Nanobody substitutions against the sporulation protein YqfC

The surface that the nanobody covered on YqfC, a sporulation protein from an unclassified Candidatus Epulonipiscium, was made of β-strands and their adjoining loops. It mixed aromatic and aliphatic side chains with lysines, polar residues and accessible backbone groups. All structures and binding effects described here were computed, and none was measured.

Target sequence: MKKRLTQSGLSNMFKNFTSSIDGVNEAIIGLPLITITGSEDIRIENFSSIVEYSQNIIRLKTKSGIVSIVGENLLAKSMNQEAIVIKGKISGVSLK

Starting nanobody sequence: QVQLVESGGGLVQAGGSLRLSCAASGFTFSSDWMHWYRQAPGKEREWVAAIDSSGSSTHYADSVKGRFTISRDNAKNTVYLQMNSLKPEDTAVYYCNVGIFGKGGPDRQYWGQGTQVTVSA

Predicted structure:
Amino acid sequence: MKKRLTQSGLSNMFKNFTSSIDGVNEAIIGLPLITITGSEDIRIENFSSIVEYSQNIIRLKTKSGIVSIVGENLLAKSMNQEAIVIKGKISGVSLK
Amino acid sequence: QVQLVESGGGLVQAGGSLRLSCAASGFTFSSDWMHWYRQAPGKEREWVAAIDSSGSSTHYADSVKGRFTISRDNAKNTVYLQMNSLKPEDTAVYYCNVGIFGKGGPDRQYWGQGTQVTVSA
């Protein structure tokens, strides 16, 4: 037996979908945006601070917790005030 | 051609202050992040502070936060580390560092020769 969507059910689904989109948009504005290009370039936007920095690990504080970039020969270059581009041989990215 | 020359180290009593300078040449200083590291005898080199290319974003290791201030003067191609409330644990050789993302060459890190800071009890 399959449940049919009613007019009320579709309206609730649309409202929930719209709320999810709005919440995602607000979360994206406040959350880190992480862009990985291949295995050698990673860009992080909306971080608050660097808390650890070495050739093998870089840790960034964000609203979502600590973003850890693990690799070899890691170097950071600023693109603007709160975006960082890290280059090197990236072996892992972890959240928390 | 890239050169980083640290200065301003010395002997200071605990609770005192020192200001380190790093004069930079051979690259476009205003485009790159600058860092301070330190290495105590028998320990691995550890990161201390970073400053972005404009000087508007600064970052610190927990051990120095609130006591050290990194700054830069892009007109003088110089980065500074103001060290206040110094402790014997801050005794180390302090190194200036830049990572340069090359046009037509490999990305590289460059280090200065270091300047000794000794904090006596």

Residues are numbered sequentially along each chain, not by an antibody scheme. In the starting model, the binder's Trp33 and His35 (CDR1), Trp47 (framework) and His59 (CDR2) covered parts of the target's Phe47 to Tyr53 stretch, with Trp33 also reaching target Lys77, Ser78 and Ile84. From CDR3, Phe101 and Gln109 lay around target Leu75. Every substitution below was made in the binder, and each candidate was built on and compared with the current lead, initially the starting design.

1. Asp52 to Ser in CDR2, with Phe101 to Pro and Asp107 to Ser in CDR3, was likely a large setback. No reliable complex emerged. Phe101 had covered target Leu75, Ala76, Lys77 and Lys87, whereas both aspartates were peripheral. Proline offers less surface and constrains the loop, making it a plausible but unproven culprit.

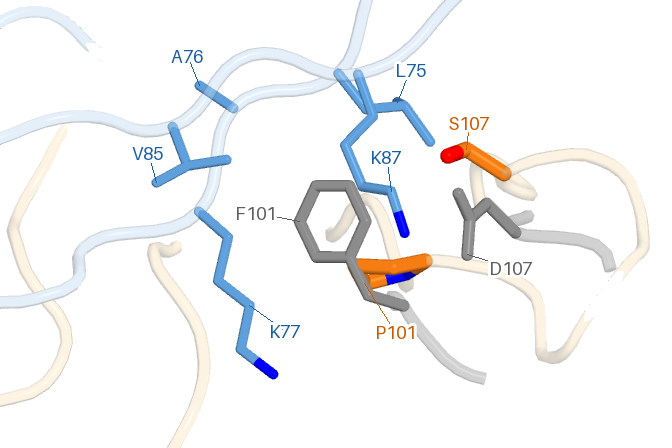
Phe101 to Pro and Asp107 to Ser are overlaid on the earlier pose near target Leu75, Lys77 and Lys87, with old side chains gray, new ones orange and target residues blue. The close-ups each come from a single predicted structure, whose polar contacts are dashed; the description keeps to bonds found in a majority of the models.

2. With Ser56 to Thr in CDR2 and Gln109 to Val in CDR3, affinity probably sank below that of the current lead. The binder's placement became uncertain. Ser56 had only grazed target Gln81, but Gln109 had rested against target Gln55 and Leu75, which the shorter valine may have struggled to reach.

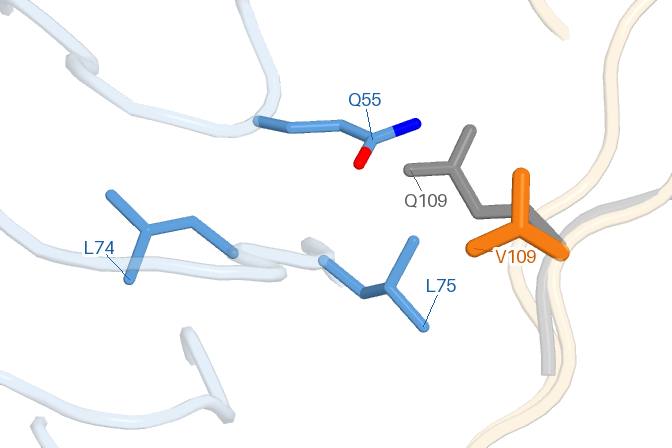
Gln109 to Val is overlaid on the earlier pose beside target Gln55 and Leu75.

3. The binder with Ser53 to Asp in CDR2 and Asp107 to Asn in CDR3 was expected to bind more avidly than the current lead, and replaced it. Asp107 had merely brushed target Leu75 and Lys87; Asn107 packed against Leu75 and hydrogen-bonded to the target backbone at Asn73 and Lys87. An amide can donate hydrogen bonds, unlike a carboxylate, which may explain the fit. Binder Asp53 made no lasting contact, while binder Asp32 gained a salt bridge to target Lys77. Neither substitution was tested alone.

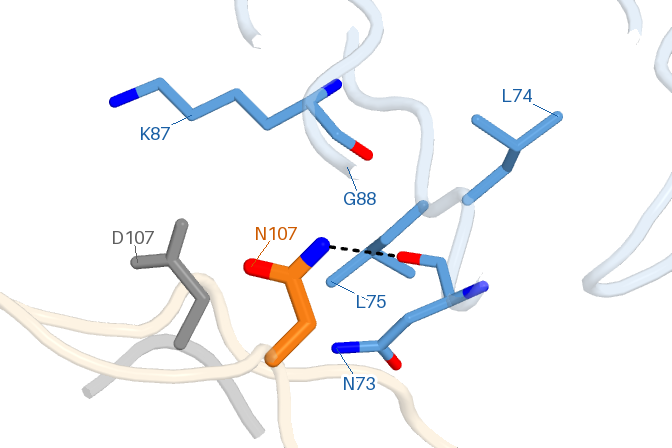
Asp107 to Asn is shown with target Asn73, Leu75 and Lys87.

4. Asp32 to Gln in CDR1 with Pro106 to Leu in CDR3 was likely a major step backward, and gave no dependable pose. Neutral glutamine could not keep the salt bridge to target Lys77. Pro106 had hardly met target Asn73, but its ring may have shaped the loop beside binder Asn107.

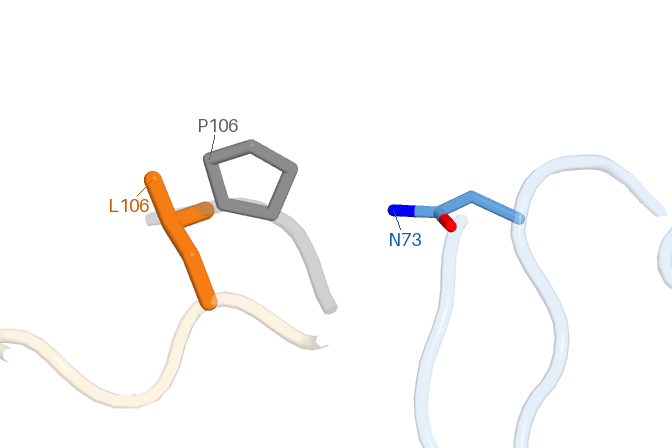
Pro106 to Leu is overlaid on the earlier pose near target Asn73.

5. After Asp52 to Leu in CDR2 and Gly99 to Gln in CDR3, affinity probably fell far below the current lead's. The model settled on no clear arrangement. Asp52 had skimmed target Ser78, and Gly99 target Leu75 and Lys77. Such light contacts explained little, though glycine may have supplied room or flexibility that glutamine could not.

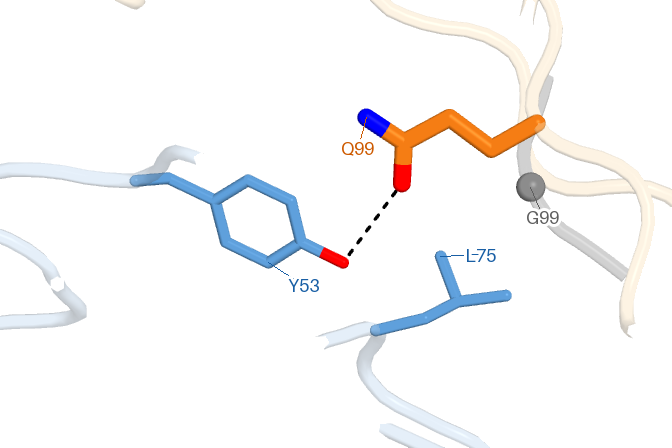
Gly99 to Gln is shown with target Tyr53 and Leu75.

6. A candidate carrying His35 to Lys, His59 to Phe and Asn107 to His, one in each CDR, was expected to bind far less avidly than the current lead. It could not be placed reliably. His35 had lain against target Tyr53, while His59 and Asn107 had hydrogen-bonded to the target backbone, at Ile50 and at Asn73 and Lys87 respectively. Phenylalanine has no side-chain donor or acceptor, but any of the substitutions could have been responsible.

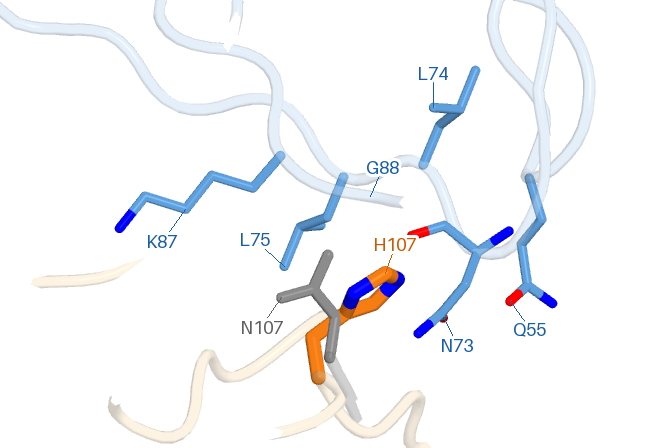
Asn107 to His is overlaid on the earlier pose near target Asn73, Leu75 and Lys87.

7. Asp32 to Tyr in CDR1 with His59 to Ala in CDR2 was likely a severe setback. No trustworthy complex was found. Tyrosine removed the charge that had paired with target Lys77, and alanine removed the ring that had covered target Phe47, Ser49 and Ile50. Weakening separate parts of the interface together probably compounded the loss.

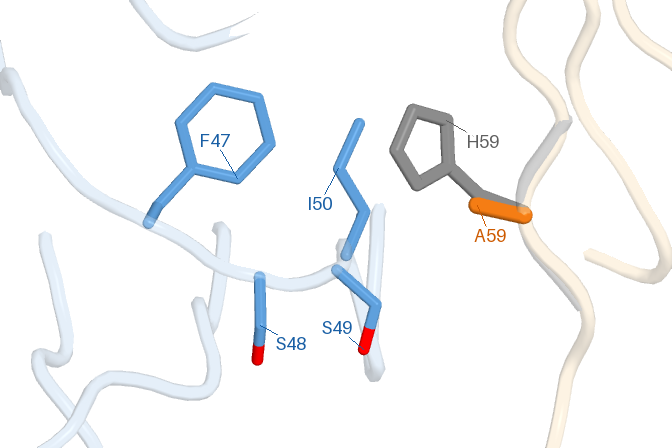
His59 to Ala is overlaid on the earlier pose beside target Phe47, Ser49 and Ile50.

8. With Trp33 to Ile in CDR1 and Ser57 to Asn in CDR2, affinity probably rose far above the current lead's, and this candidate took over. Trp33 had contacted target Ile50, Lys77, Ser78 and Ile84; the smaller Ile33 sat against target Ala76, Ser78 and Met79. Where Ser57 had been free, Asn57 packed against target Asn80 and hydrogen-bonded to the backbone of target Gln81. Binder Ala50 and Asp52 also met Met79, suggesting that the lost bulk let this methionine settle in, though the credit remained shared. Binder Tyr37 gained a backbone hydrogen bond to target Tyr53. The Asp32 salt bridge disappeared, as did the bonds from His59 to target Ile50 and from Asn107 to target Lys87.

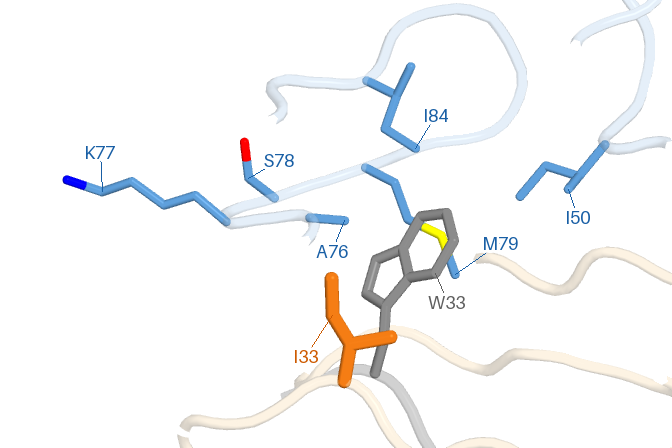
Trp33 to Ile is shown with target Ile50, Ala76, Ser78 and Met79.

9. The binder with Gly99 to Pro and Arg108 to Ile, both in CDR3, was expected to bind much less avidly than the current lead. Pro99 pressed more closely on target Leu75, and position 108 stayed clear of the target. However, binder Tyr37 and Thr58 lost hydrogen bonds to target Tyr53 and Gln81, and binder Ala50 left target Met79. The local gain may have shifted the wider interface.

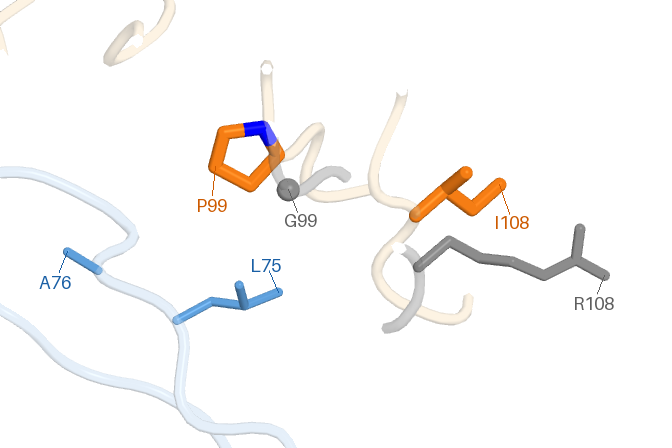
Gly99 to Pro and Arg108 to Ile are shown with target Leu75 and Ala76.

10. Gly99 to Pro with Asn107 to Arg, both in CDR3, was likely a large setback. Pro99 only grazed target Leu75 and Ala76. Arg107 reached target Leu75 and Lys87 and bonded to the latter's backbone, but gave up the bond to target Asn73. Binder Thr58 and His59 also lost their hold on target Gln81. A long cation beside a lysine may have been a poor exchange for a compact amide.

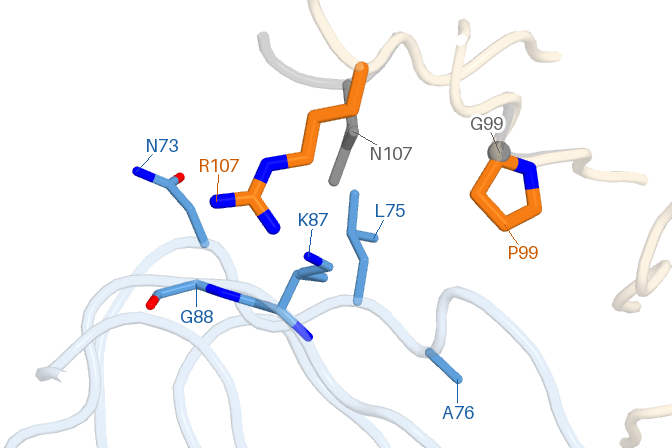
Asn107 to Arg and Gly99 to Pro are shown near target Asn73, Leu75 and Lys87, with the old binder overlaid on the new pose.

11. With His35 to Trp in CDR1, plus Gly99 to Ile and Ile100 to Tyr in CDR3, affinity probably dropped well below the current lead's. Trp35 added target Ile50 and Ala76 to its Tyr53 contact, and Ile99 packed against target Leu75, while Tyr100 lost a faint contact there. The Tyr37, Ala50 and Thr58 interactions lost in candidate 9 vanished again. The added bulk may have propped the surfaces apart elsewhere.

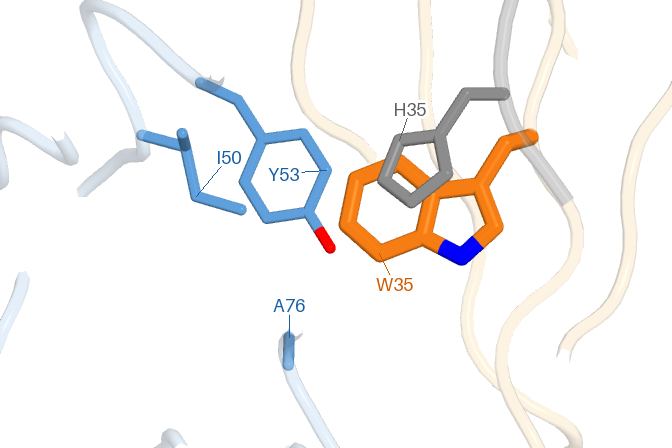
His35 to Trp is shown with target Ile50, Tyr53 and Ala76.

12. The candidate with Ser56 to Met in CDR2 and Asn107 to Arg in CDR3 was expected to bind far less avidly than the current lead. Neither new side chain engaged the target consistently. Asn107's contacts with target Asn73 and Leu75 went, along with binder Thr58's bond to target Gln81. Both arginine candidates thus lacked the Asn73 bond, suggesting that asparagine fitted this site better.

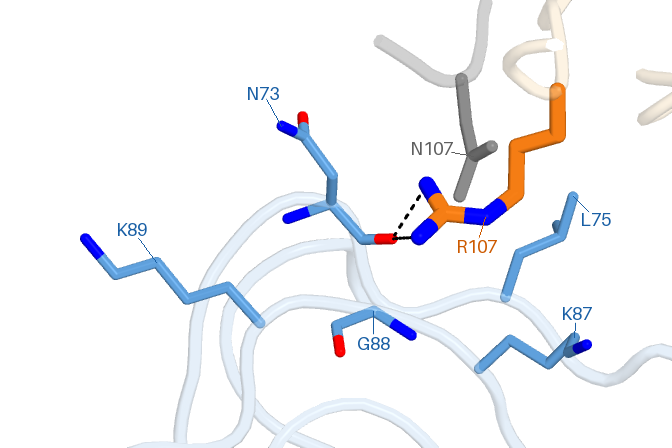
Asn107 to Arg is shown with target Asn73, Leu75 and Lys87.

13. Ile33 to Glu, Ser56 to Asn and Gly99 to Met, one in each CDR, likely amounted to a major loss. No convincing pose remained. Glutamate brought a charge where isoleucine had nestled against target Ala76, Ser78 and Met79, plausibly at a high desolvation cost. The other positions had been marginal to the interface, although crowding by Met99 could not be excluded.

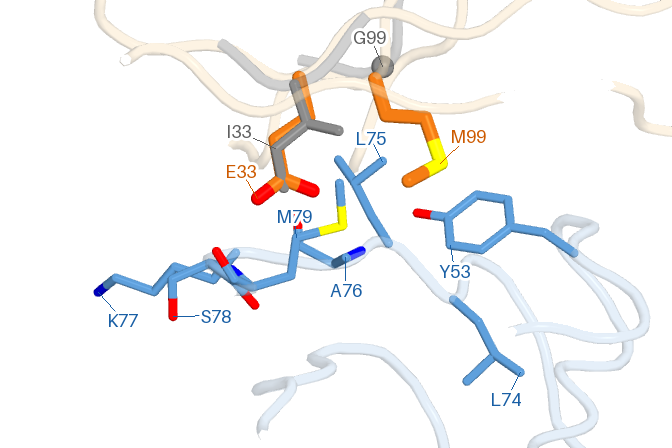
Ile33 to Glu and Gly99 to Met are overlaid on the earlier pose near target Leu75, Ala76, Ser78 and Met79.

14. After Asp52 to Glu, Ser56 to Gly and His59 to Tyr, all in CDR2, affinity probably sank far below the current lead's. Glu52 left target Met79 and only skimmed Ser78, while Gly56 made no lasting contact. Tyr59 covered target Phe47, Ser49 and Ile50 but lost histidine's contacts with Met79, Asn80 and Gln81. Binder Asn57 and Thr58 also lost contacts with that segment, so the longer side chains may have eased CDR2 away from it.

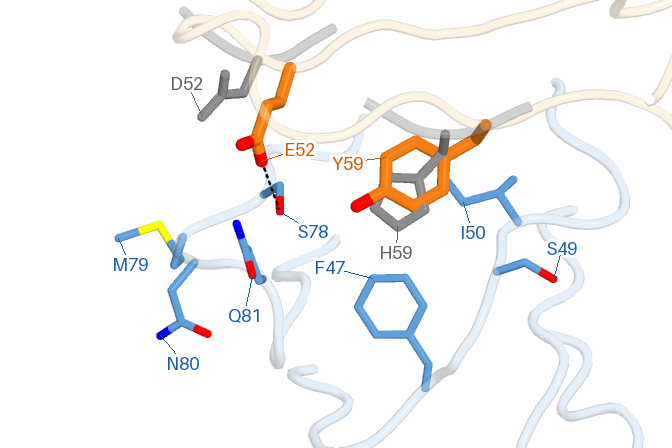
His59 to Tyr and Asp52 to Glu are shown with target Phe47, Ile50, Met79 and Gln81.

15. The binder with His35 to Met in CDR1 and Ile51 to Tyr in CDR2 was expected to bind less avidly than the current lead. Met35 kept target Tyr53 and added Ile50, while Tyr51 lost a slight contact with target Met79. Binder Trp47 moved from Tyr53 toward target Ser49 and Met79, and binder Asp52 bonded to the Met79 backbone. Binder Tyr37 lost its bond to Tyr53 and His59 left target Ile50, so the rearrangement apparently cost more than it returned.

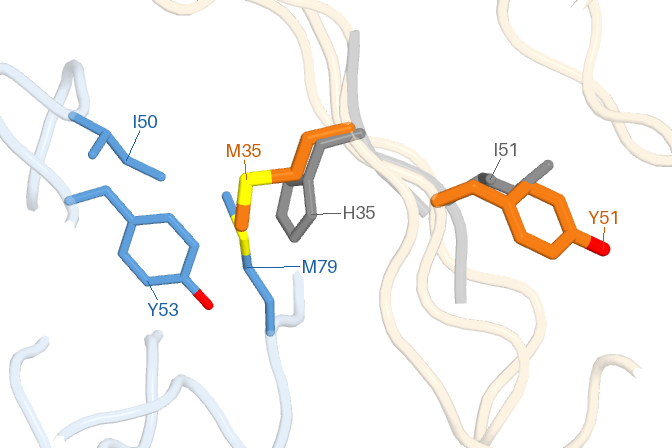
His35 to Met and Ile51 to Tyr are shown near target Ile50, Tyr53 and Met79, with the old binder overlaid on the new pose.

16. His35 to Met, Ser56 to Ala and Gly99 to Leu, one in each CDR, likely made a large setback. The binder had no well-defined position. Met35 had allowed a defined complex in candidate 15, so suspicion fell more on its companions, particularly leucine, which added bulk where glycine had just skirted target Leu75.

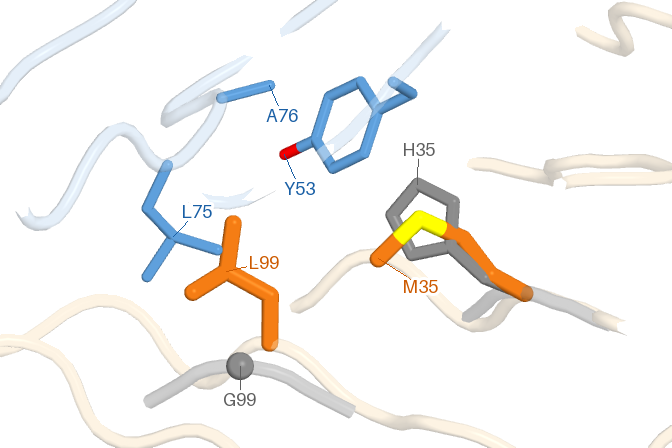
Gly99 to Leu and His35 to Met are overlaid on the earlier pose near target Tyr53, Leu75 and Ala76.

17. With Asp32 to Asn in CDR1, plus Phe101 to His and Gly102 to Tyr in CDR3, affinity probably rose above the current lead's, and this became the new lead. His101 kept target Lys77 and Lys87 but released Leu75 and Ala76; a polar ring may have suited the lysines. Positions 32 and 102 made no lasting contact before or after. Binder His59 and Asn107 regained their backbone bonds to target Ile50 and Lys87, and His59 met target Ser49. The Tyr37, Ala50 and Thr58 interactions disappeared here too, so their loss alone could not explain the earlier setbacks.

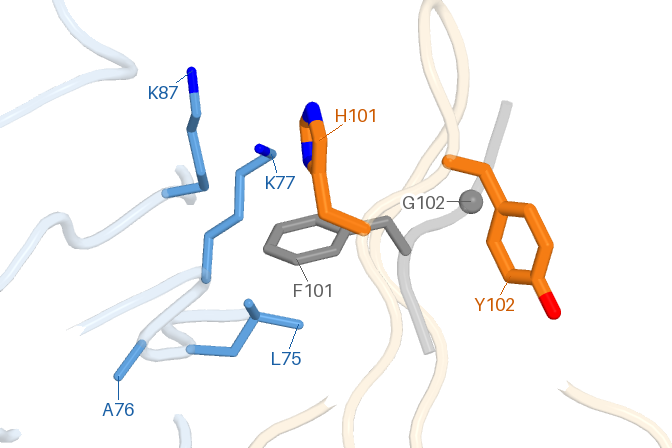
Phe101 to His and Gly102 to Tyr are shown with target Leu75, Lys77 and Lys87.

18. The candidate with His101 to Met and Gln109 to Leu, both in CDR3, was expected to bind much less avidly than the current lead. Met101 added target Leu75 to its lysine contacts, and Leu109 still met target Gln55. Binder Tyr37 recovered its bond to target Tyr53, and binder Asp62 formed a salt bridge with target Lys61. Yet the newly regained His59 and Asn107 backbone bonds broke, perhaps outweighing those gains.

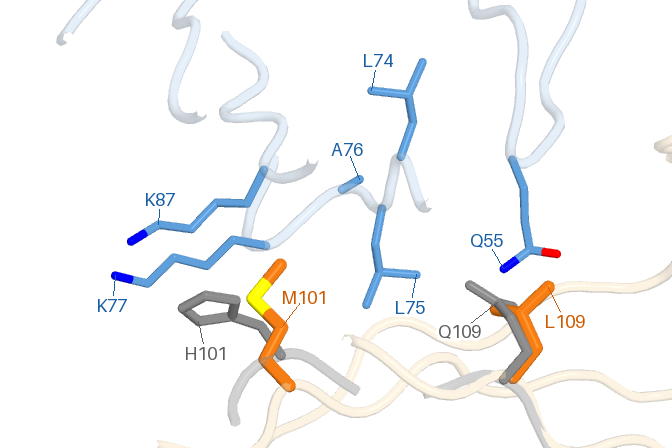
His101 to Met and Gln109 to Leu are shown with target Gln55, Leu75, Lys77 and Lys87.

19. Gly99 to Arg with Asn107 to Asp, both in CDR3, was likely a severe setback, and yielded no reliable complex. Aspartate removed the amide that had bonded to the backbone of target Asn73 and Lys87. Arginine added bulk and charge beside target Leu75. Either could have disrupted the fit.

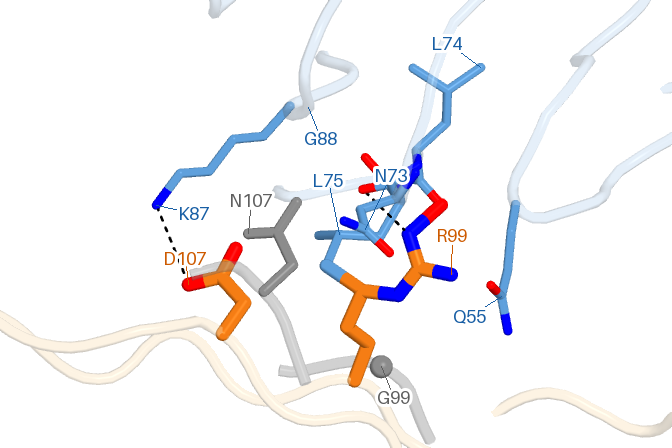
Asn107 to Asp and Gly99 to Arg are shown with target Asn73, Leu75 and Lys87.

Candidate 17 was the best design overall, with a confidently modelled interface and predicted binding far stronger than the starting design's. It carried Asp32 to Asn, Trp33 to Ile, Ser53 to Asp, Ser57 to Asn, Phe101 to His, Gly102 to Tyr and Asp107 to Asn.

Final nanobody sequence: QVQLVESGGGLVQAGGSLRLSCAASGFTFSSNIMHWYRQAPGKEREWVAAIDDSGSNTHYADSVKGRFTISRDNAKNTVYLQMNSLKPEDTAVYYCNVGIHYKGGPNRQYWGQGTQVTVSA

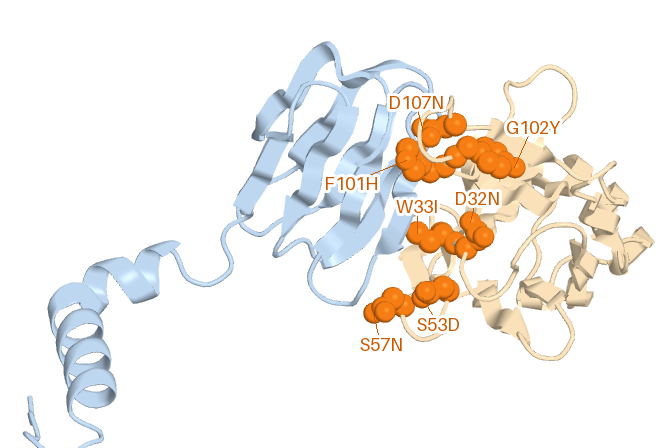
The whole final complex is shown with the target pale blue, the binder pale orange and the side chains that differ from the start as orange spheres.

For this target, the predictions favored moderate packing combined with hydrogen bonds to its backbone. Binder position 33 suited a compact hydrophobe against target Ala76, Ser78 and Met79, with the short Asp52 alongside. The rings of binder His35 and Trp47 covered target Tyr53, with Trp47 extending back to target Ile50. The backbone bonds came from neutral polar side chains: Asn57 to target Gln81, His59 to target Ile50, and Asn107 to target Asn73 and Lys87. His101 suited target Lys77 and Lys87, and Gln109 suited target Gln55.

The predictions disfavored any tested replacement of binder Gly99, charge at positions 33 and 107, replacement of His35 or His59, and aliphatic side chains at 109. Because every candidate combined substitutions, these preferences were inferences from groups of changes. Extra hydrophobic contact with target Leu75 repeatedly accompanied weaker predicted binding, so the models favored preserving the fit of the whole interface over enlarging that one patch.